# Designing a minibinder against a DUF551 protein

Exposed aromatic rings sit among polar side chains and backbone groups at this site on a DUF551 domain-containing protein from Enterobacterales. A binder has to cover the nonpolar surface without leaving the polar groups cut off from hydrogen-bond partners.

Target sequence: MSKVTFVVEFEDGKEPAVNAGMTIFGGKIAAVSWSDALEEKVFSVHECLPSPNDTVLLFDSTGEGWLIGWRSMWITFGQKETGSWQWTFQNGDIDIDDVVITHWAPMPEEPEAAQ

Starting minibinder, 94 residues: GRIVSVELELLGDVPVEYLIKVMRNWLNITFRESEERKAFLHIVVDENGEIESVNAYSKHGVTVVVRKLSDGEFELDVELDENTTVRVRIRVEN

Folding the sequences together gives this model.
């Protein structure tokens, strides 16, 4: 048995109902998503930034590829954020001056744990 | 164990800024003075609520003294230079 994925665009509020046993092109529907499941969730840092301290994948365009890290806000000991920020990497040996972060992506969902 | 609070106290007069991220069983802290990165710490807590490791990275050296105050309470003195220490207090629950 083989599977094919389609992404179909409808006007908002015009989405069809999905029922048990429904078929499309003579095939059984194996999964349904009310969002574009094929959409790549890779963002340019120039278009949007991840929320501070969210662990994400950071793309280093200078040759390191994907790195684990987050956006960090600088804090003073008056407990006031300065508005200044930088990328922080899980690997402490990475120097921010040695990388050029151009894109980010959310971490993949954690695998469903078997007990 | 689970990290439930992290408190920082500056022991010195030089302005210091920090970045911090706290996860269930680890935390990262970066310190800088006058826009210069001074140290990066990665601190891990084990399943028994004890400090498992403290990894410190610095271009110029950093001294970290770790003390256990009581079960699940730890204090780290991070000496950034001769006149500047940051005291980090970590509380952990099992």
């Amino acid at each position: 048995m083989s599977k094919v994925t389609f992404v179909v665009e409808f006007e908002d509020g015009k989405e069809p109902a999905v029922n048990a046993g429904m078929t499309i092109f003579g095939g059984k529907i194996a999964a349904v998503s009310w969002s574009d499941a094929l959409e790549e969730k890779v963002f340019s840092v120039h278009e949007c930034l991840p929320s501070p301290n969210d662990t994400v994948l950071l793309f280093d365009s200078t040759g390191e590829g994907w790195l684990i890290g987050w956006r960090s806000m600088w804090i003073t000991f008056g407990q006031k954020e300065t508005g200044s920020w930088q990328w922080t990497f899980q690997n402490g040996d990475i120097d921010i001056d040695d990388v050029v972060i151009t894109h980010w992506a959310p971490m993949p969902e954690e695998p469903e744990a078997a007990q | 164990g689970r990290i439930v609070s992290v408190e920082l106290e500056l022991l010195g007069d030089v302005p210091v800024e920090y970045l911090i991220k706290v996860m269930r069983n680890w935390l990262n802290i970066t310190f800088r003075e006058s826009e210069e990165r001074k140290a990066f710490l990665h601190i891990v807590v084990d399943e028994n609520g004890e400090i498992e490791s403290v990894n410190a990275y610095s271009k110029h050296g950093v001294t970290v003294v770790v003390r256990k105050l009581s079960d699940g309470e730890f204090e780290l003195d991070v000496e950034l230079d001769e006149n500047t220490t940051v005291r980090v207090r970590i509380r952990v629950e099992n």

Every structure and binding outcome here comes from computation, with no experimental measurement. Each variant carries one mutation in the binder and is compared with the parent, the best design so far.

## The strands facing target Trp70 and Trp74

Thr30Ile replaces a threonine on binder strand 3 that only grazes target Trp74. The mutation is predicted to be harmless but no help, so the parent stays. Isoleucine makes fuller contact with the ring, apparently too little to matter in this setting.

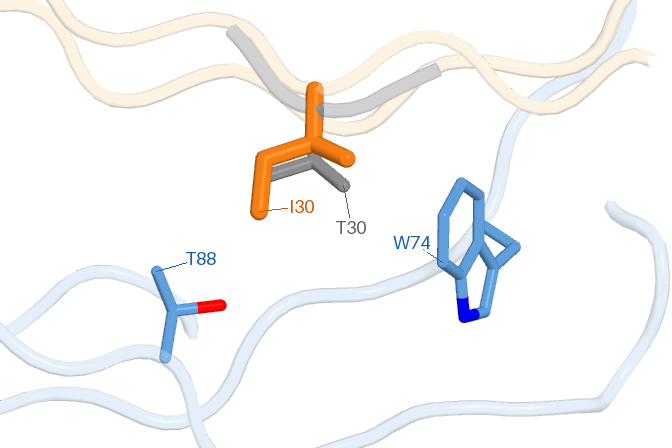
Thr30Ile is shown beside target Trp74 and Thr88, with the old side chain gray, the new one orange and the target's residues blue. Dashes in these pictures mark polar contacts in a single prediction; the text goes by what most predictions agree on, which may be fewer bonds.

Glu17Leu removes a charge from strand 2, where the glutamate lies against target Trp74 and Thr76. Predicted binding is about the same, and the mutation is not kept. Leucine touches both residues too, suggesting that this contact does not need the carboxylate.

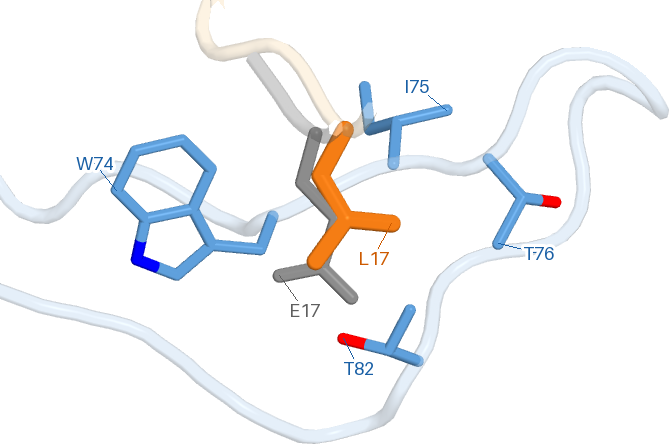
Glu17Leu is shown with target Trp74, Ile75, Thr76 and Thr82.

Lys21Ala shortens a strand 2 lysine that rests against target Asn53 and Trp70 and hydrogen-bonds to the Asn53 backbone and to Thr55. The variant is predicted to bind far worse and is dropped. It cannot be placed reliably on the target, but a methyl group could supply neither lysine's reach nor its hydrogen bonds.

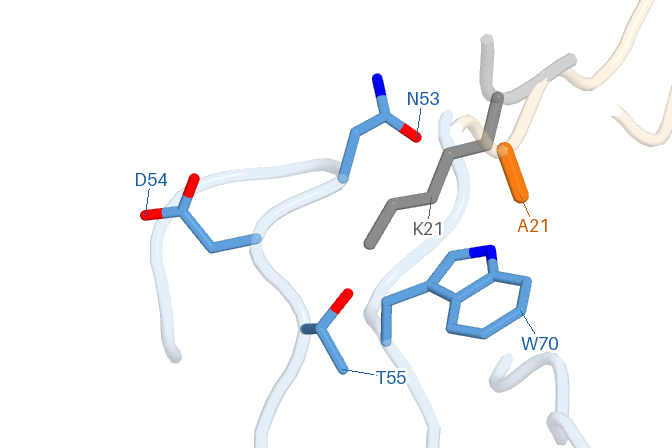
Lys21Ala is shown with target Asn53, Asp54, Thr55 and Trp70.

Arg32Asp reverses the charge of a strand 3 residue lying against target Trp74. The change is computed to be about neutral, and arginine stays. Aspartate scarcely reaches the ring, and binder Lys21 loses its packing against target Asn53, so neither contact seems decisive in this parent.

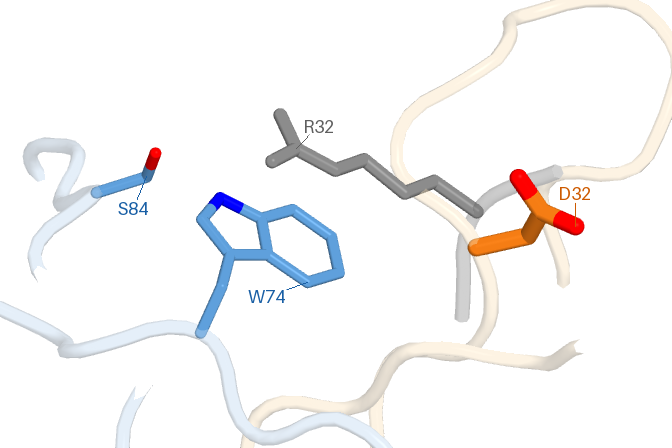
Arg32Asp is shown near target Trp74 and Ser84.

Leu19Ala trims a strand 2 leucine that touches target Ser72, Met73, Trp74 and Gln86. This variant is predicted to bind more tightly and becomes the parent. Alanine touches only Trp74, but binder Thr30 now meets that ring, and binder Lys38 gains a hydrogen bond to target Gln86. The smaller side chain probably lets its neighbors settle against the target.

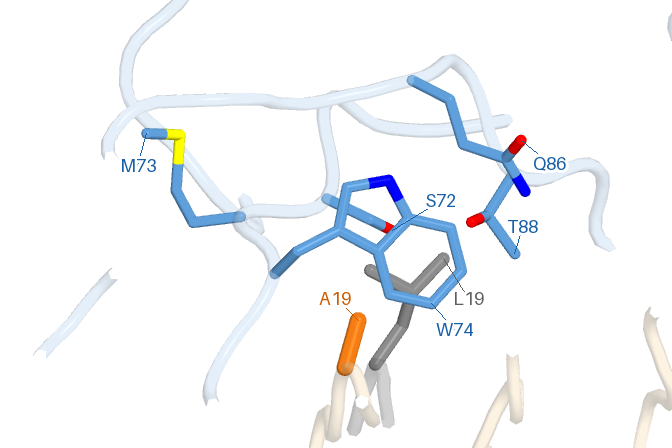
Leu19Ala is shown among target Ser72, Met73, Trp74, Gln86 and Thr88.

## Around the target's aromatic rings

Glu9Val alters a strand 1 residue in marginal contact with target Phe77. Binding is predicted to be essentially unchanged, and the parent stays. Valine is just as peripheral, so its nonpolar surface probably finds little to cover.

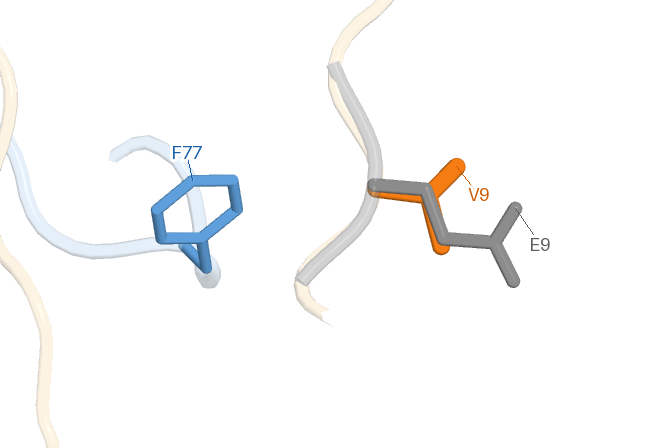
Glu9Val is shown with target Phe77.

Arg32Tyr replaces an arginine that, in this parent, both touches target Trp74 and hydrogen-bonds to target Ser84. It is computed to be strongly unfavorable and is discarded. Tyrosine still meets Trp74, but the Ser84 bond disappears, as does the bond from binder Lys38 to target Gln86. The rigid ring may disturb the neighboring polar contacts.

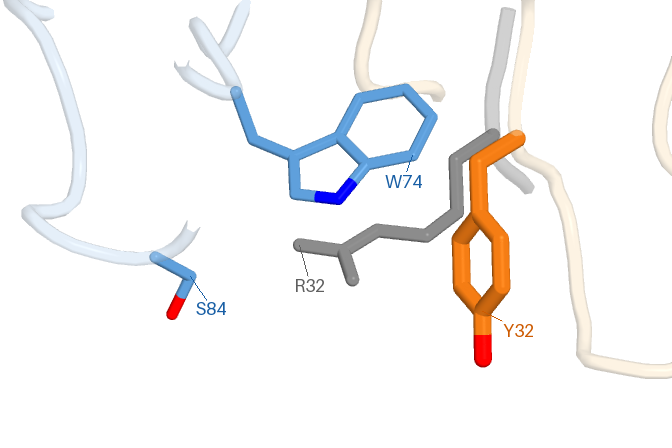
Arg32Tyr is shown beside target Trp74 and Ser84.

Lys21Phe puts a ring in place of the lysine that lies along target Trp70 and bonds to target Asn53 and Thr55. The variant is predicted to bind much more weakly, so lysine stays. Phenylalanine still touches Asn53 and Trp70 but makes neither hydrogen bond, and the backbone of binder Ile20 loses its bond to Asn53. Together with the alanine result, this suggests that the position needs lysine's polar tip as well as its length.

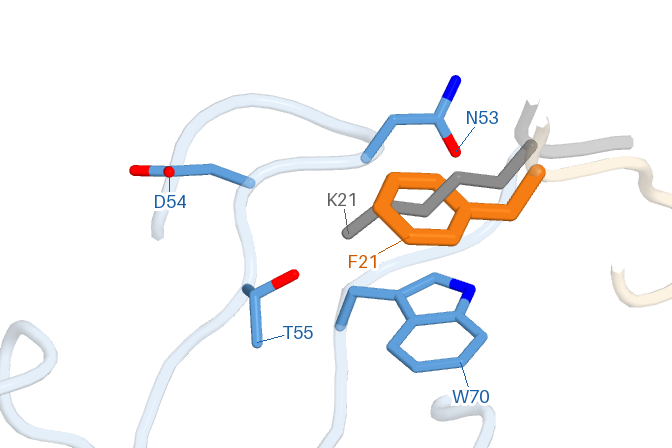
Lys21Phe is shown with target Asn53, Asp54, Thr55 and Trp70.

## The target backbone from Phe89 to Gly92

Phe40Gln exchanges a strand 4 ring, which rests on target Gly92, for an amide. The mutation is predicted to improve binding and joins Leu19Ala in the parent. Glutamine hydrogen-bonds to the backbone of target Phe89. Glycine offers a ring little to bury, so a polar partner for the nearby backbone plausibly suits this stretch better.

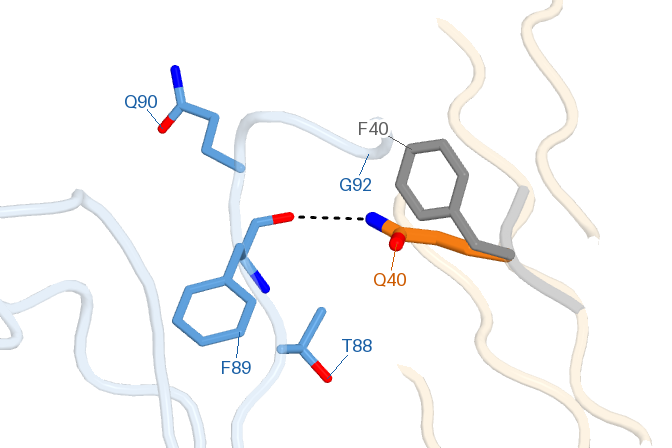
Phe40Gln is shown with target Thr88, Phe89, Gln90 and Gly92.

## The target segment from Ser72 to Phe77

Tyr18His changes a strand 2 residue that forms a backbone-to-backbone hydrogen bond with target Ile75 and nestles against Ile75 and Phe77. Predicted binding hardly moves, and tyrosine is retained. Histidine preserves these contacts and adds a hydrogen bond to the Ile75 backbone, while binder Lys59 comes against target Asp95. The smaller ring seems an adequate substitute, though the additions bring no net gain.

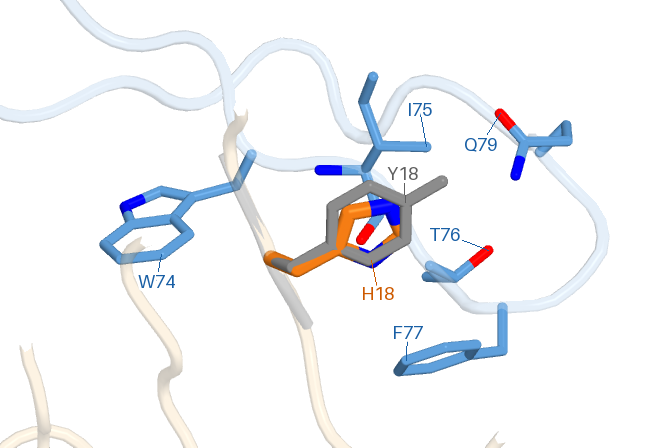
Tyr18His is shown with target Trp74, Ile75, Thr76, Phe77 and Gln79.

Val16Met lengthens a binder loop residue that touches target Phe77. It is predicted to be harmless, without benefit, and is not carried forward. Methionine meets the same ring, so either nonpolar shape appears to serve.

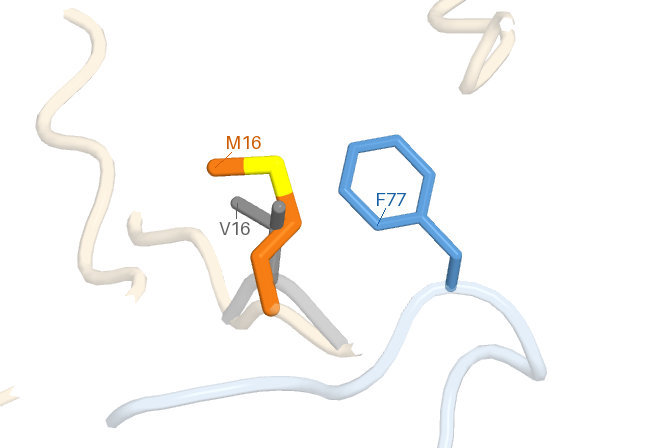
Val16Met is shown next to target Phe77.

Arg32Asn puts a short, neutral amide where arginine contacts target Trp74 and bonds to target Ser84. The variant is predicted to bind about as well as the parent, which stays. Asparagine keeps the ring contact without the Ser84 bond, so losing that bond is unlikely to explain the tyrosine result by itself.

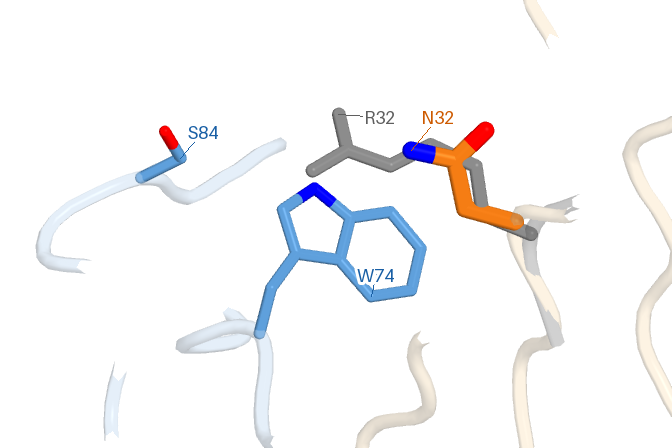
Arg32Asn is shown near target Trp74 and Ser84.

Ala19Ile enlarges the alanine, which now touches target Ser72 and Trp74. This is predicted to impair binding severely, and alanine is kept. Isoleucine also reaches target Met73 and Gln86, as leucine did. Elsewhere, binder Glu17 parts from target Trp74, binder Asn28 from target Trp70, and the binder Ile20 backbone from target Asn53. Both larger residues fare worse than alanine, suggesting that bulk here props the surfaces apart.

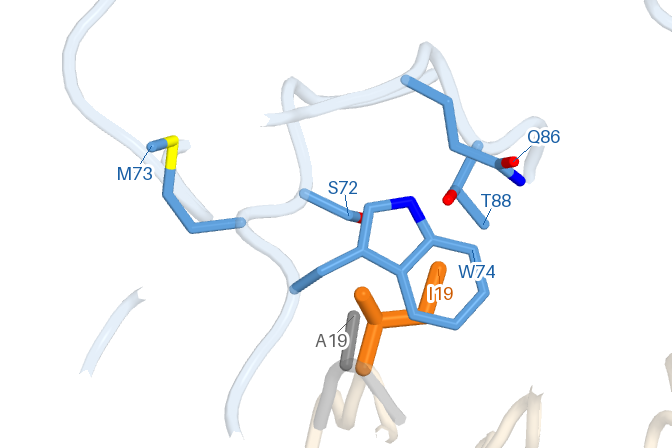
Ala19Ile is shown among target Ser72, Met73, Trp74, Gln86 and Thr88.

Thr30Ile returns in a parent whose threonine already lies against target Trp74. Here it is computed to be favorable, and the variant becomes the parent. Isoleucine spans target Trp74 and Gln86, although binder Ala19 loses touch with Trp74. The same mutation was neutral in the starting design. Room left by Leu19Ala may explain the difference, but this parent also carries Phe40Gln, so the cause is not isolated.

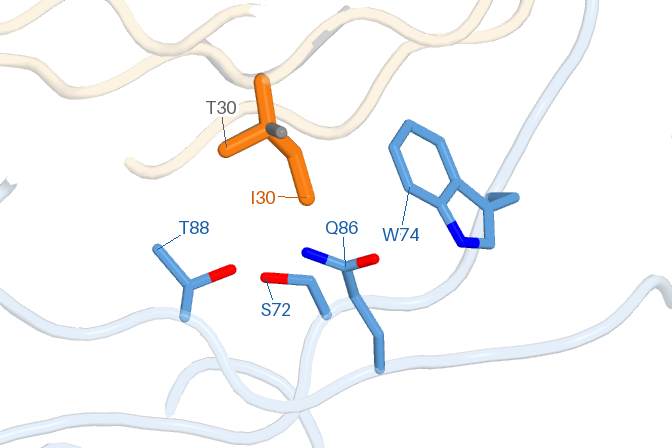
Thr30Ile is shown with target Ser72, Trp74, Gln86 and Thr88.

Tyr18Gln swaps the ring lying against target Ile75 and Phe77 for a flexible amide. The variant is predicted to bind far more weakly and is set aside. Its position on the target is too uncertain to assign contacts. Since histidine is tolerated, a flat ring is probably what this position needs.

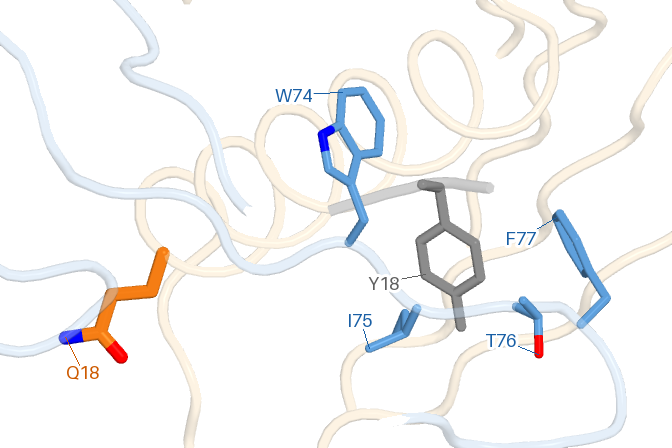
Tyr18Gln, laid onto the parent's pose, is shown with target Trp74, Ile75, Thr76 and Phe77.

## Binder strand 3 over target Trp74 and Gln86

Ile30Glu brings a charge to the position that touches target Trp74 and Gln86. It is predicted to be harmful, so isoleucine stays. Glutamate contacts target Trp74 and Thr88 and hydrogen-bonds to Gln86 and Thr88, while binder Ala19 trades target Ser72 for Trp74. The new bonds may not repay the cost of stripping water from a carboxylate.

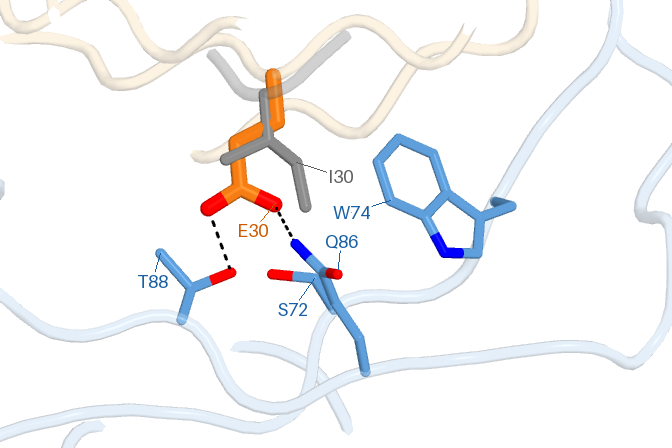
Ile30Glu is shown with target Ser72, Trp74, Gln86 and Thr88.

Arg32Val substitutes a short, branched hydrocarbon for the arginine that meets target Trp74 and Ser84. Binding is predicted to be far worse, and the parent stands. Valine touches Trp74, but the Ser84 bond is gone, and binder Ile30 and Lys38 both lose target Gln86. New contacts form from binder Ala19 to target Trp74, from binder Ile30 to target Thr88, and from binder Arg37 to the target Trp87 backbone, apparently without compensating.

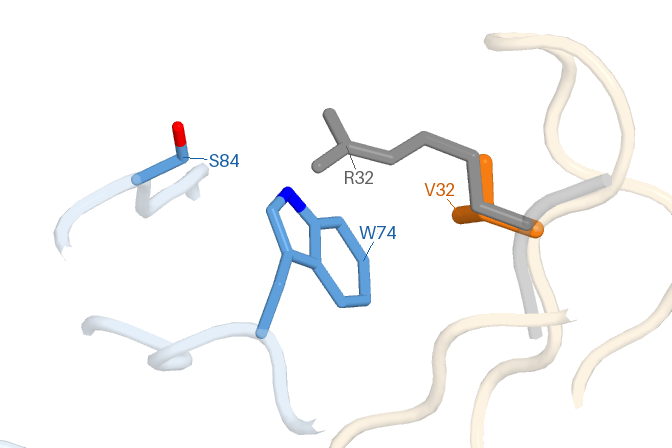
Arg32Val is shown beside target Trp74 and Ser84.

Arg32Phe places a nonpolar ring where the same arginine touches target Trp74 and bonds to Ser84. The mutation is computed to be unfavorable and is not kept. Phenylalanine and binder Glu35 meet Trp74, and binder Arg37 reaches target Gly92 and Asp95. However, binder Ile30 loses target Trp74 and Gln86, and binder Lys38 again loses its Gln86 bond. Tyrosine, valine and phenylalanine all share that last loss, which suggests that they unsettle the surrounding interface.

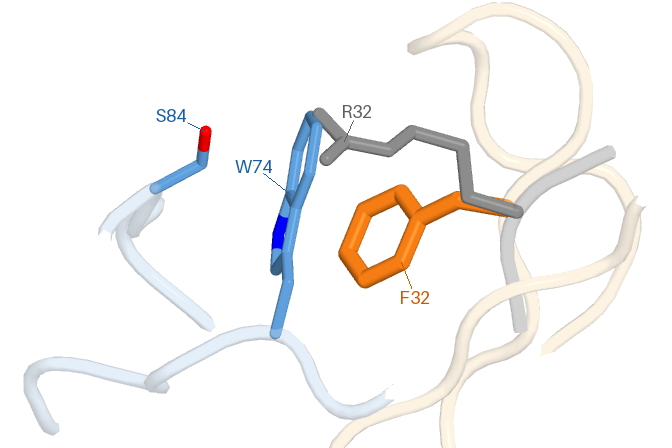
Arg32Phe is shown near target Trp74 and Ser84.

## The whole interface

The best design carries Leu19Ala, Thr30Ile and Phe40Gln, and it is predicted to bind far better than the starting design, with a confidently modelled interface.

Final sequence: GRIVSVELELLGDVPVEYAIKVMRNWLNIIFRESEERKAQLHIVVDENGEIESVNAYSKHGVTVVVRKLSDGEFELDVELDENTTVRVRIRVEN

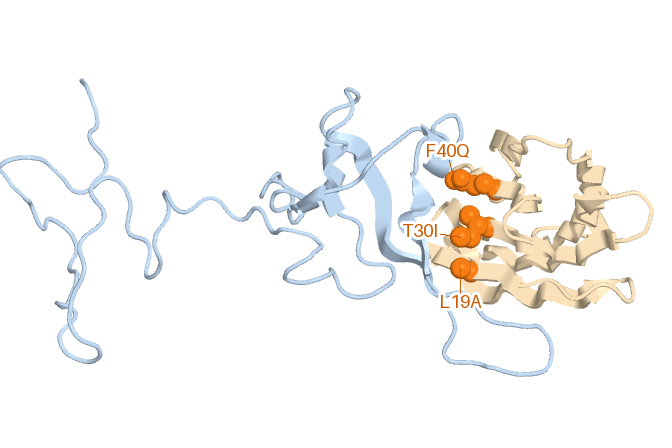
The final complex is shown with the target pale blue, the binder pale orange and the side chains that differ from the start as orange spheres.

The predictions favor a binder anchored through strand 2. Binder position 18 needs a ring, tyrosine or histidine, against target Ile75 and Phe77. Position 19 does best as a small alanine, and position 21 as a lysine that lies along target Trp70 and bonds to Asn53 and Thr55.

With that strand in place, the predictions favor nonpolar isoleucine at binder position 30, over target Trp74 and Gln86, and glutamine at 40, bonding to the target Phe89 backbone. Position 32 suits a polar, nonaromatic residue such as arginine or asparagine. Binder Leu8, Leu10, Val16 and Val86 surround target Phe77, and binder Lys59 forms salt bridges with target Asp95 and Asp97, though of these only Val16 is tested. Positions 9, 16 and 17 tolerate the substitutions tried.

In the binder, the predictions argue against bulk at 19, a carboxylate at 30, aromatic or purely nonpolar side chains at 32, and loss of either the ring at 18 or the amine at 21.